# Substitutions in a minibinder against a DUF2794 protein

The target is a DUF2794 domain-containing protein from Alphaproteobacteria. Its binding site combines a helix, bearing arginines and hydrophobic side chains, with a β-strand whose edge is open to backbone hydrogen bonds. All structures and binding outcomes here are computed, not measured.

Target sequence: MDERIGAEPRSQDSSNRVVPFPTAPVVPQVAFDRSELRTLFNLYGRMVSAGEWRDYALDFRRDKAVFSIYRRSSETALFRVEKDPKLARRQGAYSVISAAGIVLKRGHDLARVLAVLEKPLRVV

Starting binder, 84 residues: MEFRLGEVEEREIEVGGRRYRLRLEAERTPDGATVIADISSDEETGPLRRVRLSLGADIPEELWPPLLFRAFIEAVEVFLEVRQ

Predicted starting complex, target first:
């Protein structure tokens, strides 16, 4: 007889041991996908070339993915870019947050949200 | 493949025809697991970049090594692709 997971665990107290159900989350982490990473790193490269940014870090959590931007790696982040899927149906999954914790921009389109970080460079 | 937490590991990768060395350290923290990588190349005279990638403590520990490895290598590959 095959061992079954998830059927009726309370009924399996005989000689057949109940295998514990996998309780792993449906989504084990929130991450930036390749397209999102390209968008972030393209901006990062432009800003490093302009002398504005020097370093970055990634943080993939269960609830959000975070891209942090630094002027120097030993300092507090200048900005954070967050992807929070729980906000996707509301104000949008993507946010840019300042060092002071102020949300500078939120939206559904990563490139549009990131544009807040480039506005001084685009003004003629 | 998986990172072994608490160990320092060196790996080589090839992106866009160039070879890079990754010096990797993965450690358990109170808030989860963190990988720190220094990316360098024998063809360049300075360090290219340090990358920190973390997973939160709310992710099951048995998944930390494979998720850190996969997510980190993908991020490094994309970073190097864009740089070129």
């Amino acid at each position: 007889m095959d061992e079954r997971i998830g059927a009726e665990p309370r009924s399996q107290d005989s000689s057949n041991r109940v295998v514990p159900f996998p309780t792993a989350p449906v989504v084990p982490q929130v991450a930036f996908d390749r397209s999102e990473l390209r968008t972030l790193f393209n901006l990062y490269g432009r800003m490093v070339s302009a002398g504005e940014w020097r370093d970055y870090a990634l943080d993939f959590r269960r609830d959000k993915a975070v891209f942090s931007i630094y002027r120097r790696s030993s300092e507090t982040a200048l900005f954070r870019v967050e992807k929070d899927p729980k906000l996707a149906r509301r104000q949008g999954a993507y946010s840019v947050i300042s060092a002071a914790g102020i949300v500078l921009k939120r939206g559904h389109d990563l490139a549009r949200v990131l544009a807040v970080l480039e506005k001084p460079l685009r003004v003629v | 493949m998986e990172f072994r937490l608490g160990e320092v590991e060196e790996r080589e990768i090839e992106v866009g025809g160039r070879r890079y060395r990754l010096r990797l350290e993965a450690e358990r923290t109170p808030d989860g697991a963190t990988v720190i990588a220094d990316i360098s190349s024998d063809e360049e005279t300075g360090p290219l970049r340090r990358v920190r990638l973390s997973l939160g403590a709310d992710i099951p520990e048995e998944l930390w090594p494979p998720l850190l490895f996969r997510a980190f290598i993908e991020a490094v590959e994309v970073f190097l692709e864009v740089r070129q």

At the start, the binder's fourth strand pairs with the target strand through backbone hydrogen bonds from binder S54 to target L58 and F60. On the binder's helix, V78, F79 and V82 cover a patch around target F41, while E74, E77 and E81 form salt bridges with target R34, and E81 also with target R38. Each variant is built on the baseline, the best design so far, and compared with it.

## 1. A75I

A75I is predicted to leave binding about the same. Binder A75, on the helix, only grazes target L37, F41 and L58. Isoleucine rests against these and target F60, and binder L63 gains contact with target P28. There is apparently room for a larger hydrophobic group, but filling it brings no clear benefit, and alanine stays.

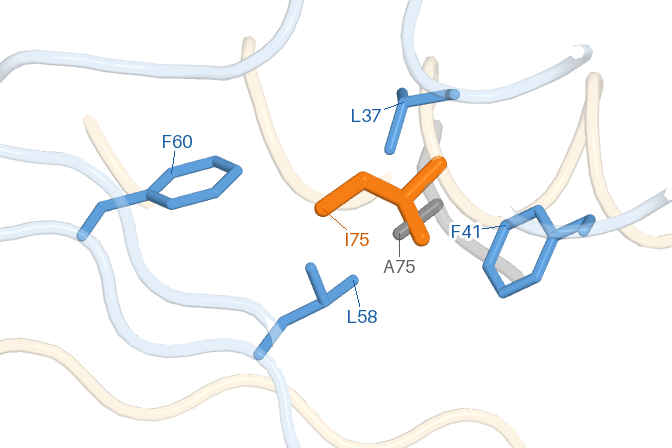
Binder A75I, with the old side chain in gray, the new one in orange, and target L37, F41, L58 and F60 in blue. Here and below, any dashes link polar atoms that lie close in one sampled model; the description keeps to bonds found in a majority of the models.

## 2. D58R+V78L

Together, D58R+V78L are predicted to diminish binding sharply. In the baseline, binder loop residue D58 lies against target R62, and helix residue V78 sits among target R34, L37, R38 and F41. The variant cannot be placed reliably on the target. Repulsion between arginines or crowding by leucine could be responsible, but their effects cannot be separated.

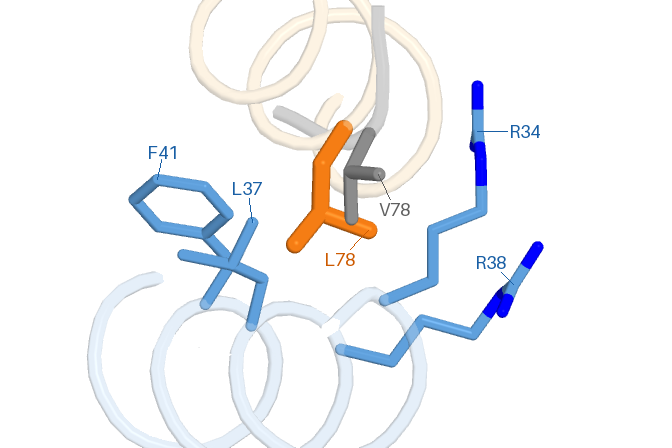
Binder V78L among target R34, L37, R38 and F41, with the variant laid onto the earlier design's pose.

## 3. I59F

I59F is predicted to diminish binding. The binder's loop isoleucine touches target Q29 and R61, and with phenylalanine the pose becomes uncertain. A rigid aromatic ring may be too bulky for this spot.

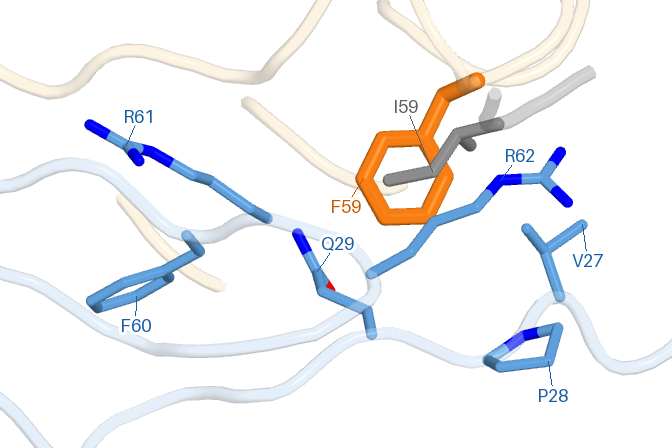
Binder I59F near target V27, P28, Q29, F60, R61 and R62.

## 4. A75N+V82E

With A75N+V82E, predicted binding is greatly diminished. Binder A75 faces hydrophobic target residues, while V82, further along the helix, meets target R38, F41 and N42. No dependable pose emerges for the variant. Both substitutions bring polar groups toward target F41, where shedding their water could be costly, though neither is tested alone.

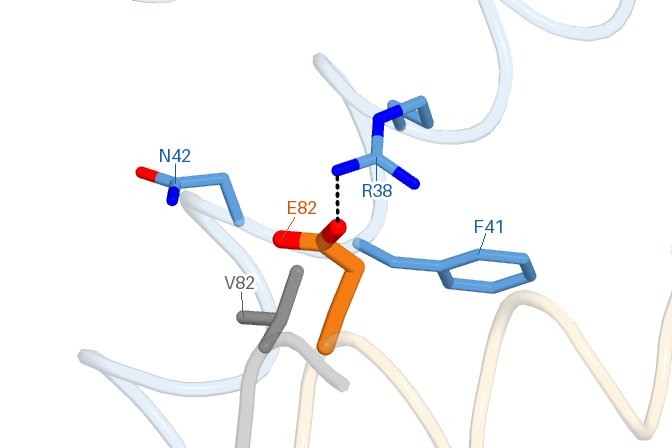
Binder V82E beside target R38, F41 and N42.

## 5. I59V

I59V makes little difference to predicted binding. Where the binder's isoleucine leans on target Q29 and R61, the shorter valine just brushes target V27 and Q29. This suggests that the original loop contacts contribute little. The baseline is unchanged.

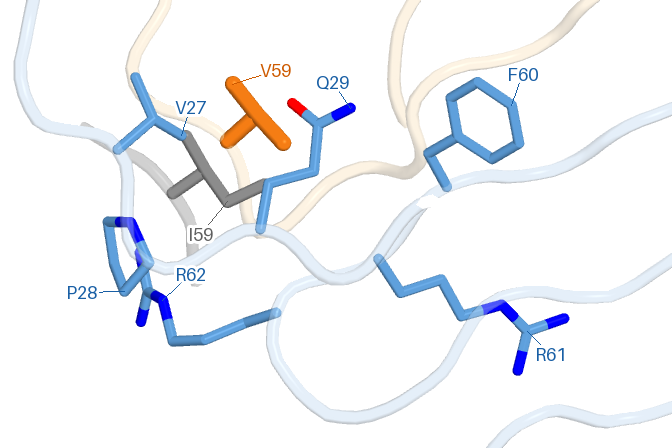
Binder I59V with target V27, P28, Q29, F60, R61 and R62.

## 6. A71V

The helix substitution A71V is predicted to diminish binding. Binder A71 sits against the ring of target F60, and the valine variant has no well-defined placement. Valine is wider and less suited to a helix than alanine, and either property could matter.

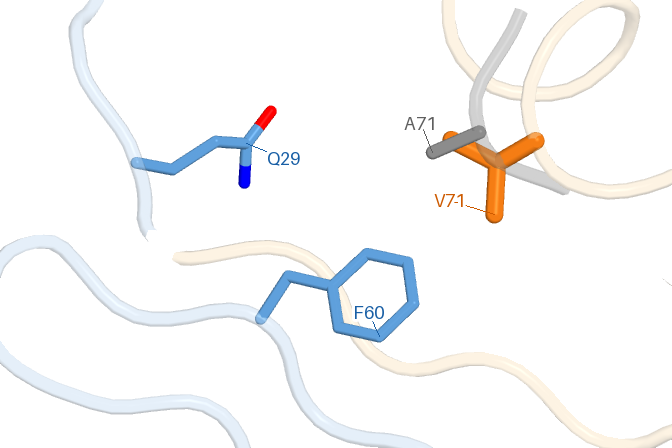
Binder A71V next to target Q29 and F60.

## 7. D58Q

Predicted binding diminishes with D58Q. Binder D58 touches target R62 and lies near the like-charged target D63. Glutamine keeps that contact and removes the like-charge pairing, so the contacts do not explain the loss. A negative charge near target R62 may help in this pose, which would also fit variant 2.

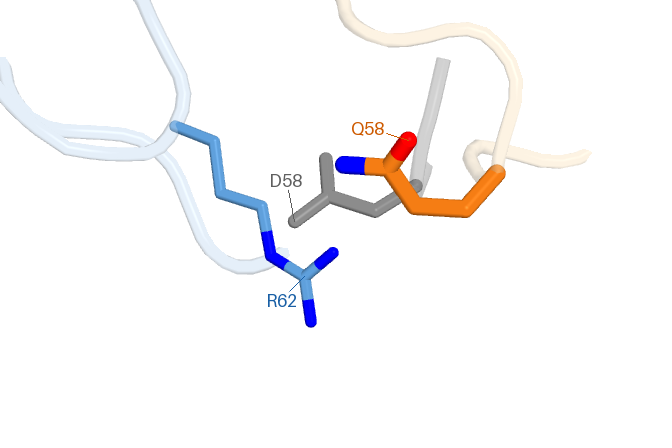
Binder D58Q beside target R62, with the old binder laid onto the new pose.

## 8. F79T

F79T is predicted to diminish binding severely. On the binder's helix, F79 nestles among target F41, Y44 and Y56, and without it no reliable complex is found. Small, polar threonine probably cannot replace the broad surface that a phenyl ring offers this aromatic cluster.

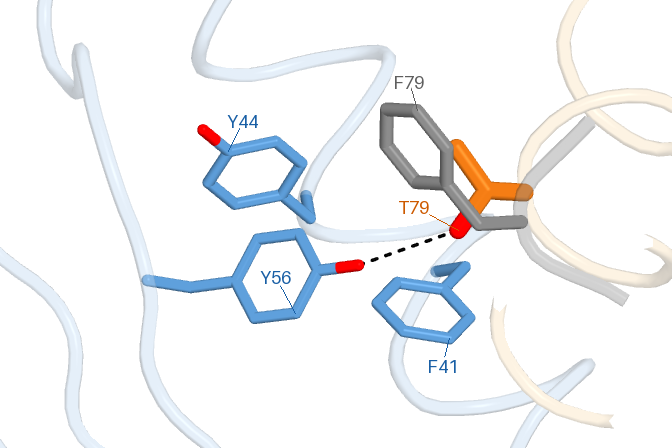
Binder F79T facing target F41, Y44 and Y56.

## 9. R50H+F79I

For R50H+F79I, the prediction is much diminished binding. Binder R50, on the fourth strand, only skims target Y56, whereas F79 engages the aromatic cluster. The variant's placement is unresolved. Hydrophobicity alone may be insufficient at binder position 79, but the histidine could share the blame.

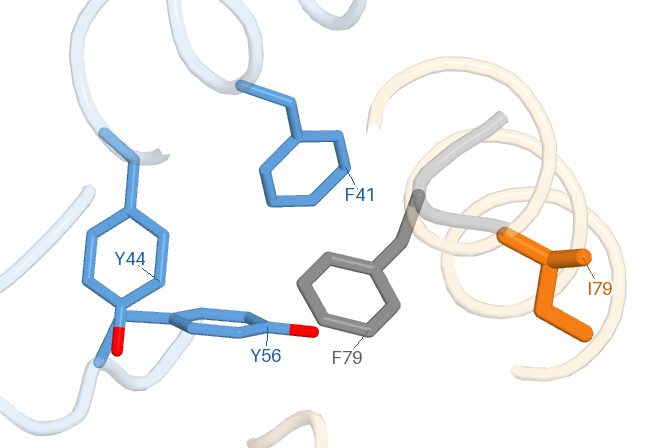
Binder F79I with target F41, Y44 and Y56, the variant laid onto the earlier design's pose.

## 10. A75G+F79Y

A75G+F79Y is predicted to diminish binding heavily. The binder loses a methyl group near target L37, F41 and L58 and gains a hydroxyl on the ring that meets target F41, Y44 and Y56. There is no trustworthy pose from which to read new contacts. Glycine may loosen the helix, the hydroxyl may be hard to bury, or both.

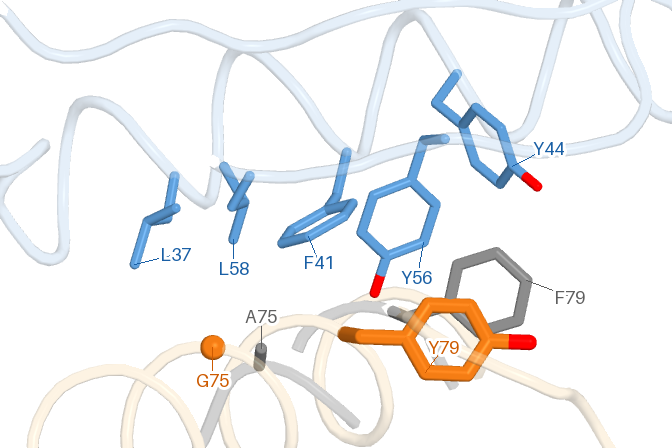
Binder A75G+F79Y near target L37, F41, Y44, Y56 and L58.

## 11. L67I

L67I is predicted to boost binding greatly, and this variant becomes the baseline. On the binder's helix, L67 touches target Q29, but isoleucine has no persistent target contact and the pose shifts. Binder L53 and S54 lose their contacts with target L58. Binder P47 now lies against target Y44 and Y56 and makes a backbone hydrogen bond to Y56.

In this arrangement, binder R49 forms a salt bridge with target D55, and the backbone of binder R50 pairs with target L58. The benefit therefore seems indirect: a differently branched side chain may favor a new strand alignment that draws the preceding loop into the interface.

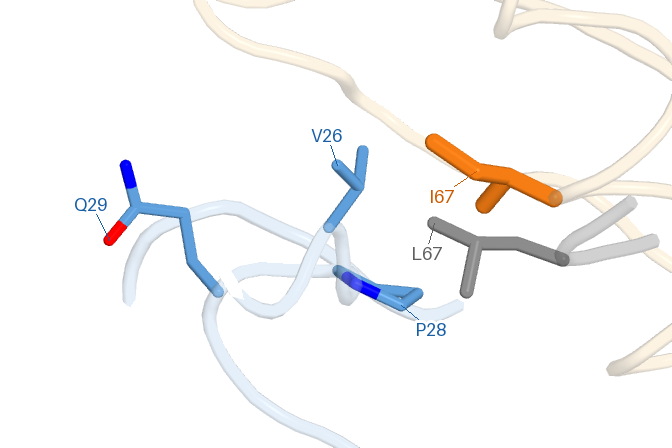
Binder L67I with target V26, P28 and Q29.

## 12. A71D

A71D is predicted to diminish binding steeply. Binder A71 now only grazes target F60. Aspartate presses against that ring and hydrogen-bonds to target Q29, but the binder moves and its P47 loses hold of target Y44 and Y56. The new hydrogen bond apparently cannot offset a charge beside a hydrophobic ring and a displaced loop.

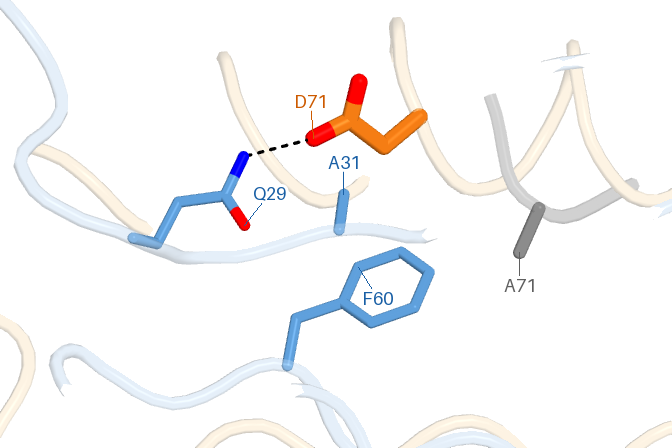
Binder A71D near target Q29, A31 and F60, with the old binder laid onto the new pose.

## 13. R49M

Predicted binding is strongly diminished by R49M. The binder's loop arginine lies along target D55, Y70 and S73, forms the salt bridge with D55, hydrogen-bonds to the backbone of target S74, and pairs its own backbone with target Y56. Methionine merely rests on Y56. The pose shifts and the binder's P47 contacts vanish, although its D58 gains a salt bridge with target R62. Arginine's charge and hydrogen bonds likely anchor the loop in a way that a nonpolar chain cannot.

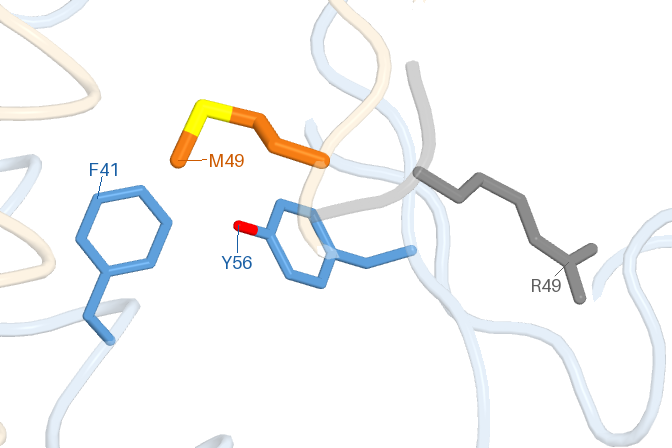
Binder R49M near target F41 and Y56, with the old binder laid onto the new pose.

## 14. R50A

R50A is predicted to diminish binding by a wide margin. The backbone hydrogen bond from binder R50 to target L58 gives way to a faint contact with target Y56, and binder P47 loses its contacts as the pose changes. Alanine could make the same backbone bond, so the cause is unclear. Its lower preference for strands may contribute.

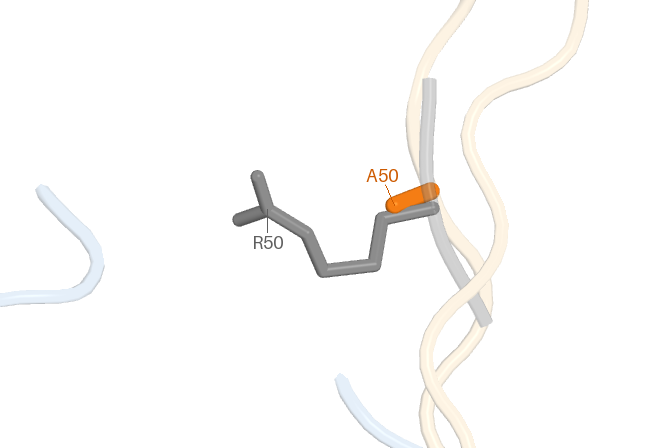
Binder R50A, with the old binder laid onto the new pose and no target residue close enough to draw.

## 15. L48P+R83F

The pair L48P+R83F is predicted to diminish binding. Binder loop residue L48 touches target Y56, a contact that proline gives up. At the end of the binder's helix, R83 has no lasting partner, while phenylalanine reaches target F41 and G45. Binder S54 pairs with target L58 again, as at the start, and the binder's P47 contacts are lost. Proline's constrained backbone may disfavor the newer alignment, but neither substitution is isolated.

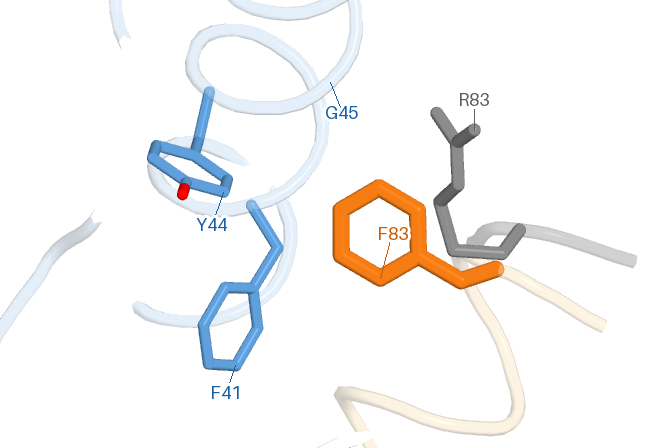
Binder R83F beside target F41, Y44 and G45.

## 16. R49L+E74A

R49L+E74A greatly diminishes predicted binding. Leucine trades the polar network of binder R49 for contact with target F41 and Y56, and alanine removes the salt bridge from binder E74 to target R34. Binder P47 again disengages in a shifted pose. Variant 13 suggests that losing the arginine could suffice, so the cost of E74A is unknown.

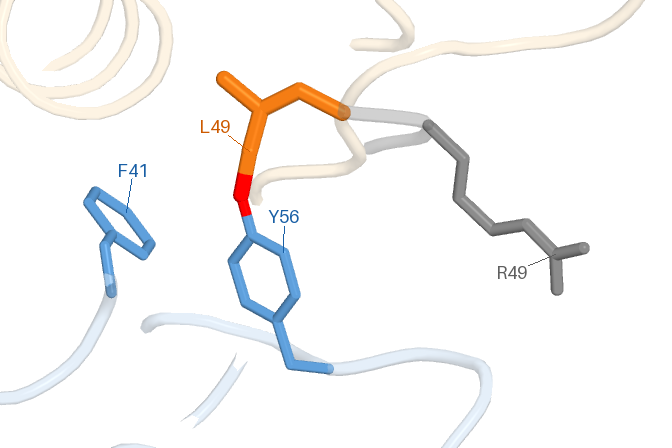
Binder R49L near target F41 and Y56, with the old binder laid onto the new pose.

## 17. A33V+I59V

Together, A33V+I59V are predicted to boost binding, and both join L67I in the baseline. Binder position 33, on the third strand, has no sustained target contact before or after, and position 59 brushes target V26 with either side chain. The contacts do not account for the gain. Valine may stabilize the third strand, but I59V was tested alone only in the earlier pose, so the credit belongs to the pair.

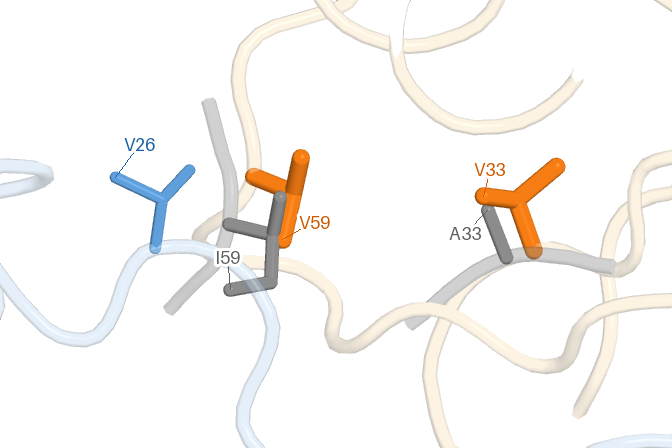
Binder A33V+I59V, shown with target V26.

## 18. L53W+A71F

L53W+A71F is predicted to diminish binding drastically. Binder strand residue L53 rests on target F60, which binder A71 touches lightly. Tryptophan extends to target L58 as well, and phenylalanine meets target Q29, A31 and F60. The larger rings add local contact but may wedge the binder out of position, since its P47 leaves target Y44 and Y56.

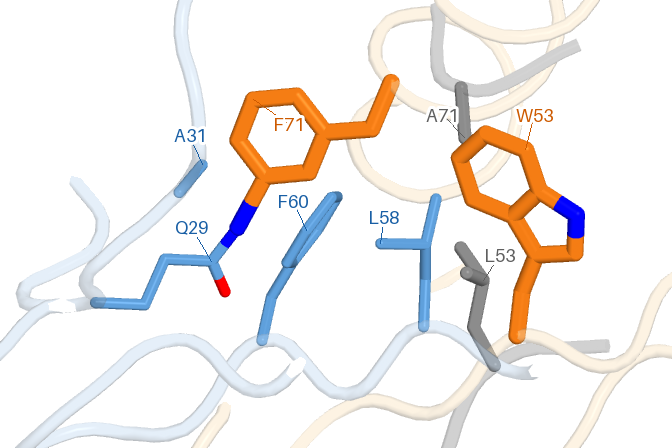
Binder L53W+A71F among target Q29, A31, L58 and F60, with the old binder laid onto the new pose.

## 19. G16N+A71D

With G16N+A71D, binding is predicted to diminish sharply. Binder loop position 16 has no stable target contact as either residue. Aspartate at binder position 71 again presses on target F60, where alanine makes only light contact, and the pose shifts at the expense of the binder's P47 contacts. The resemblance to variant 12 points to A71D as the likely cause.

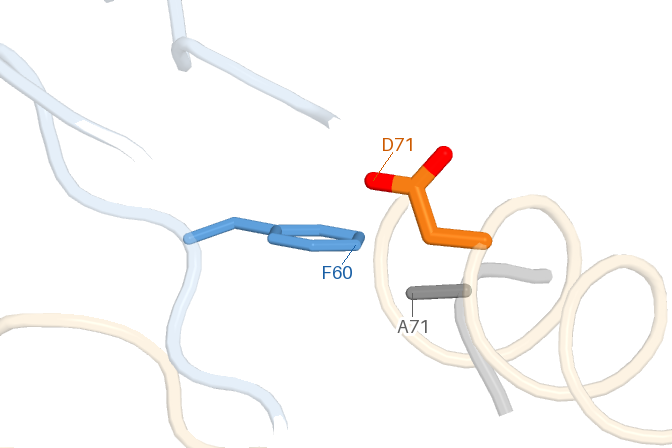
Binder A71D against target F60.

## The final design

The best design overall is variant 17, carrying A33V+I59V+L67I. It is predicted to bind far better than the starting design, and its interface is modelled with confidence.

Final sequence: MEFRLGEVEEREIEVGGRRYRLRLEAERTPDGVTVIADISSDEETGPLRRVRLSLGADVPEELWPPILFRAFIEAVEVFLEVRQ

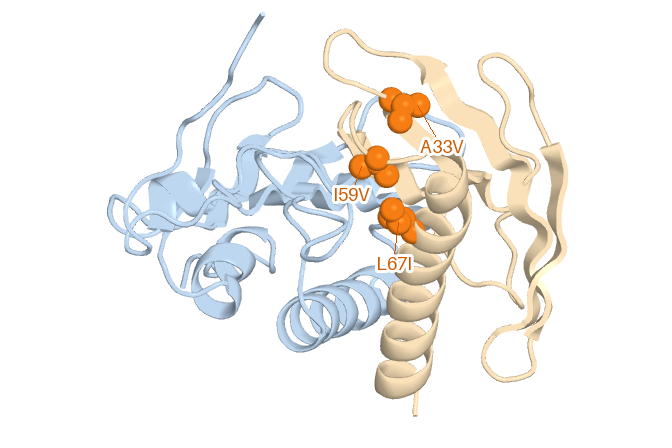
The whole final complex, with the target in pale blue, the binder in pale orange and the side chains that differ from the start as orange spheres.

## What this target wants from a binder

The predictions favor a binder that pairs with the target's strand edge and continues that pairing into a loop. The backbones of binder R50, R52 and S54 bond along target L58 and F60, while binder P47, L48 and R49 gather around target Y56. Arginine is preferred at binder position 49, where it reaches target D55 and S74, and it also outperforms alanine at position 50.

On the binder's helix, the favored pattern is phenylalanine at 79 for target F41, Y44 and Y56, flanked by valines at 78 and 82, with glutamates at 74, 77 and 81 facing the target's R34 and R38. Support for these valines and glutamates comes from modelled contacts and, in some cases, paired substitutions. Binder I67 and the pair V33 and V59 are favored despite little direct contact.

The predictions argue for keeping alanine at binder position 71, and against nonpolar replacements for R49 or a small polar residue in place of F79. Extra local contact is a poor guide: every variant that pulls binder P47 away from target Y44 and Y56 is predicted to bind less well, whatever it gains elsewhere.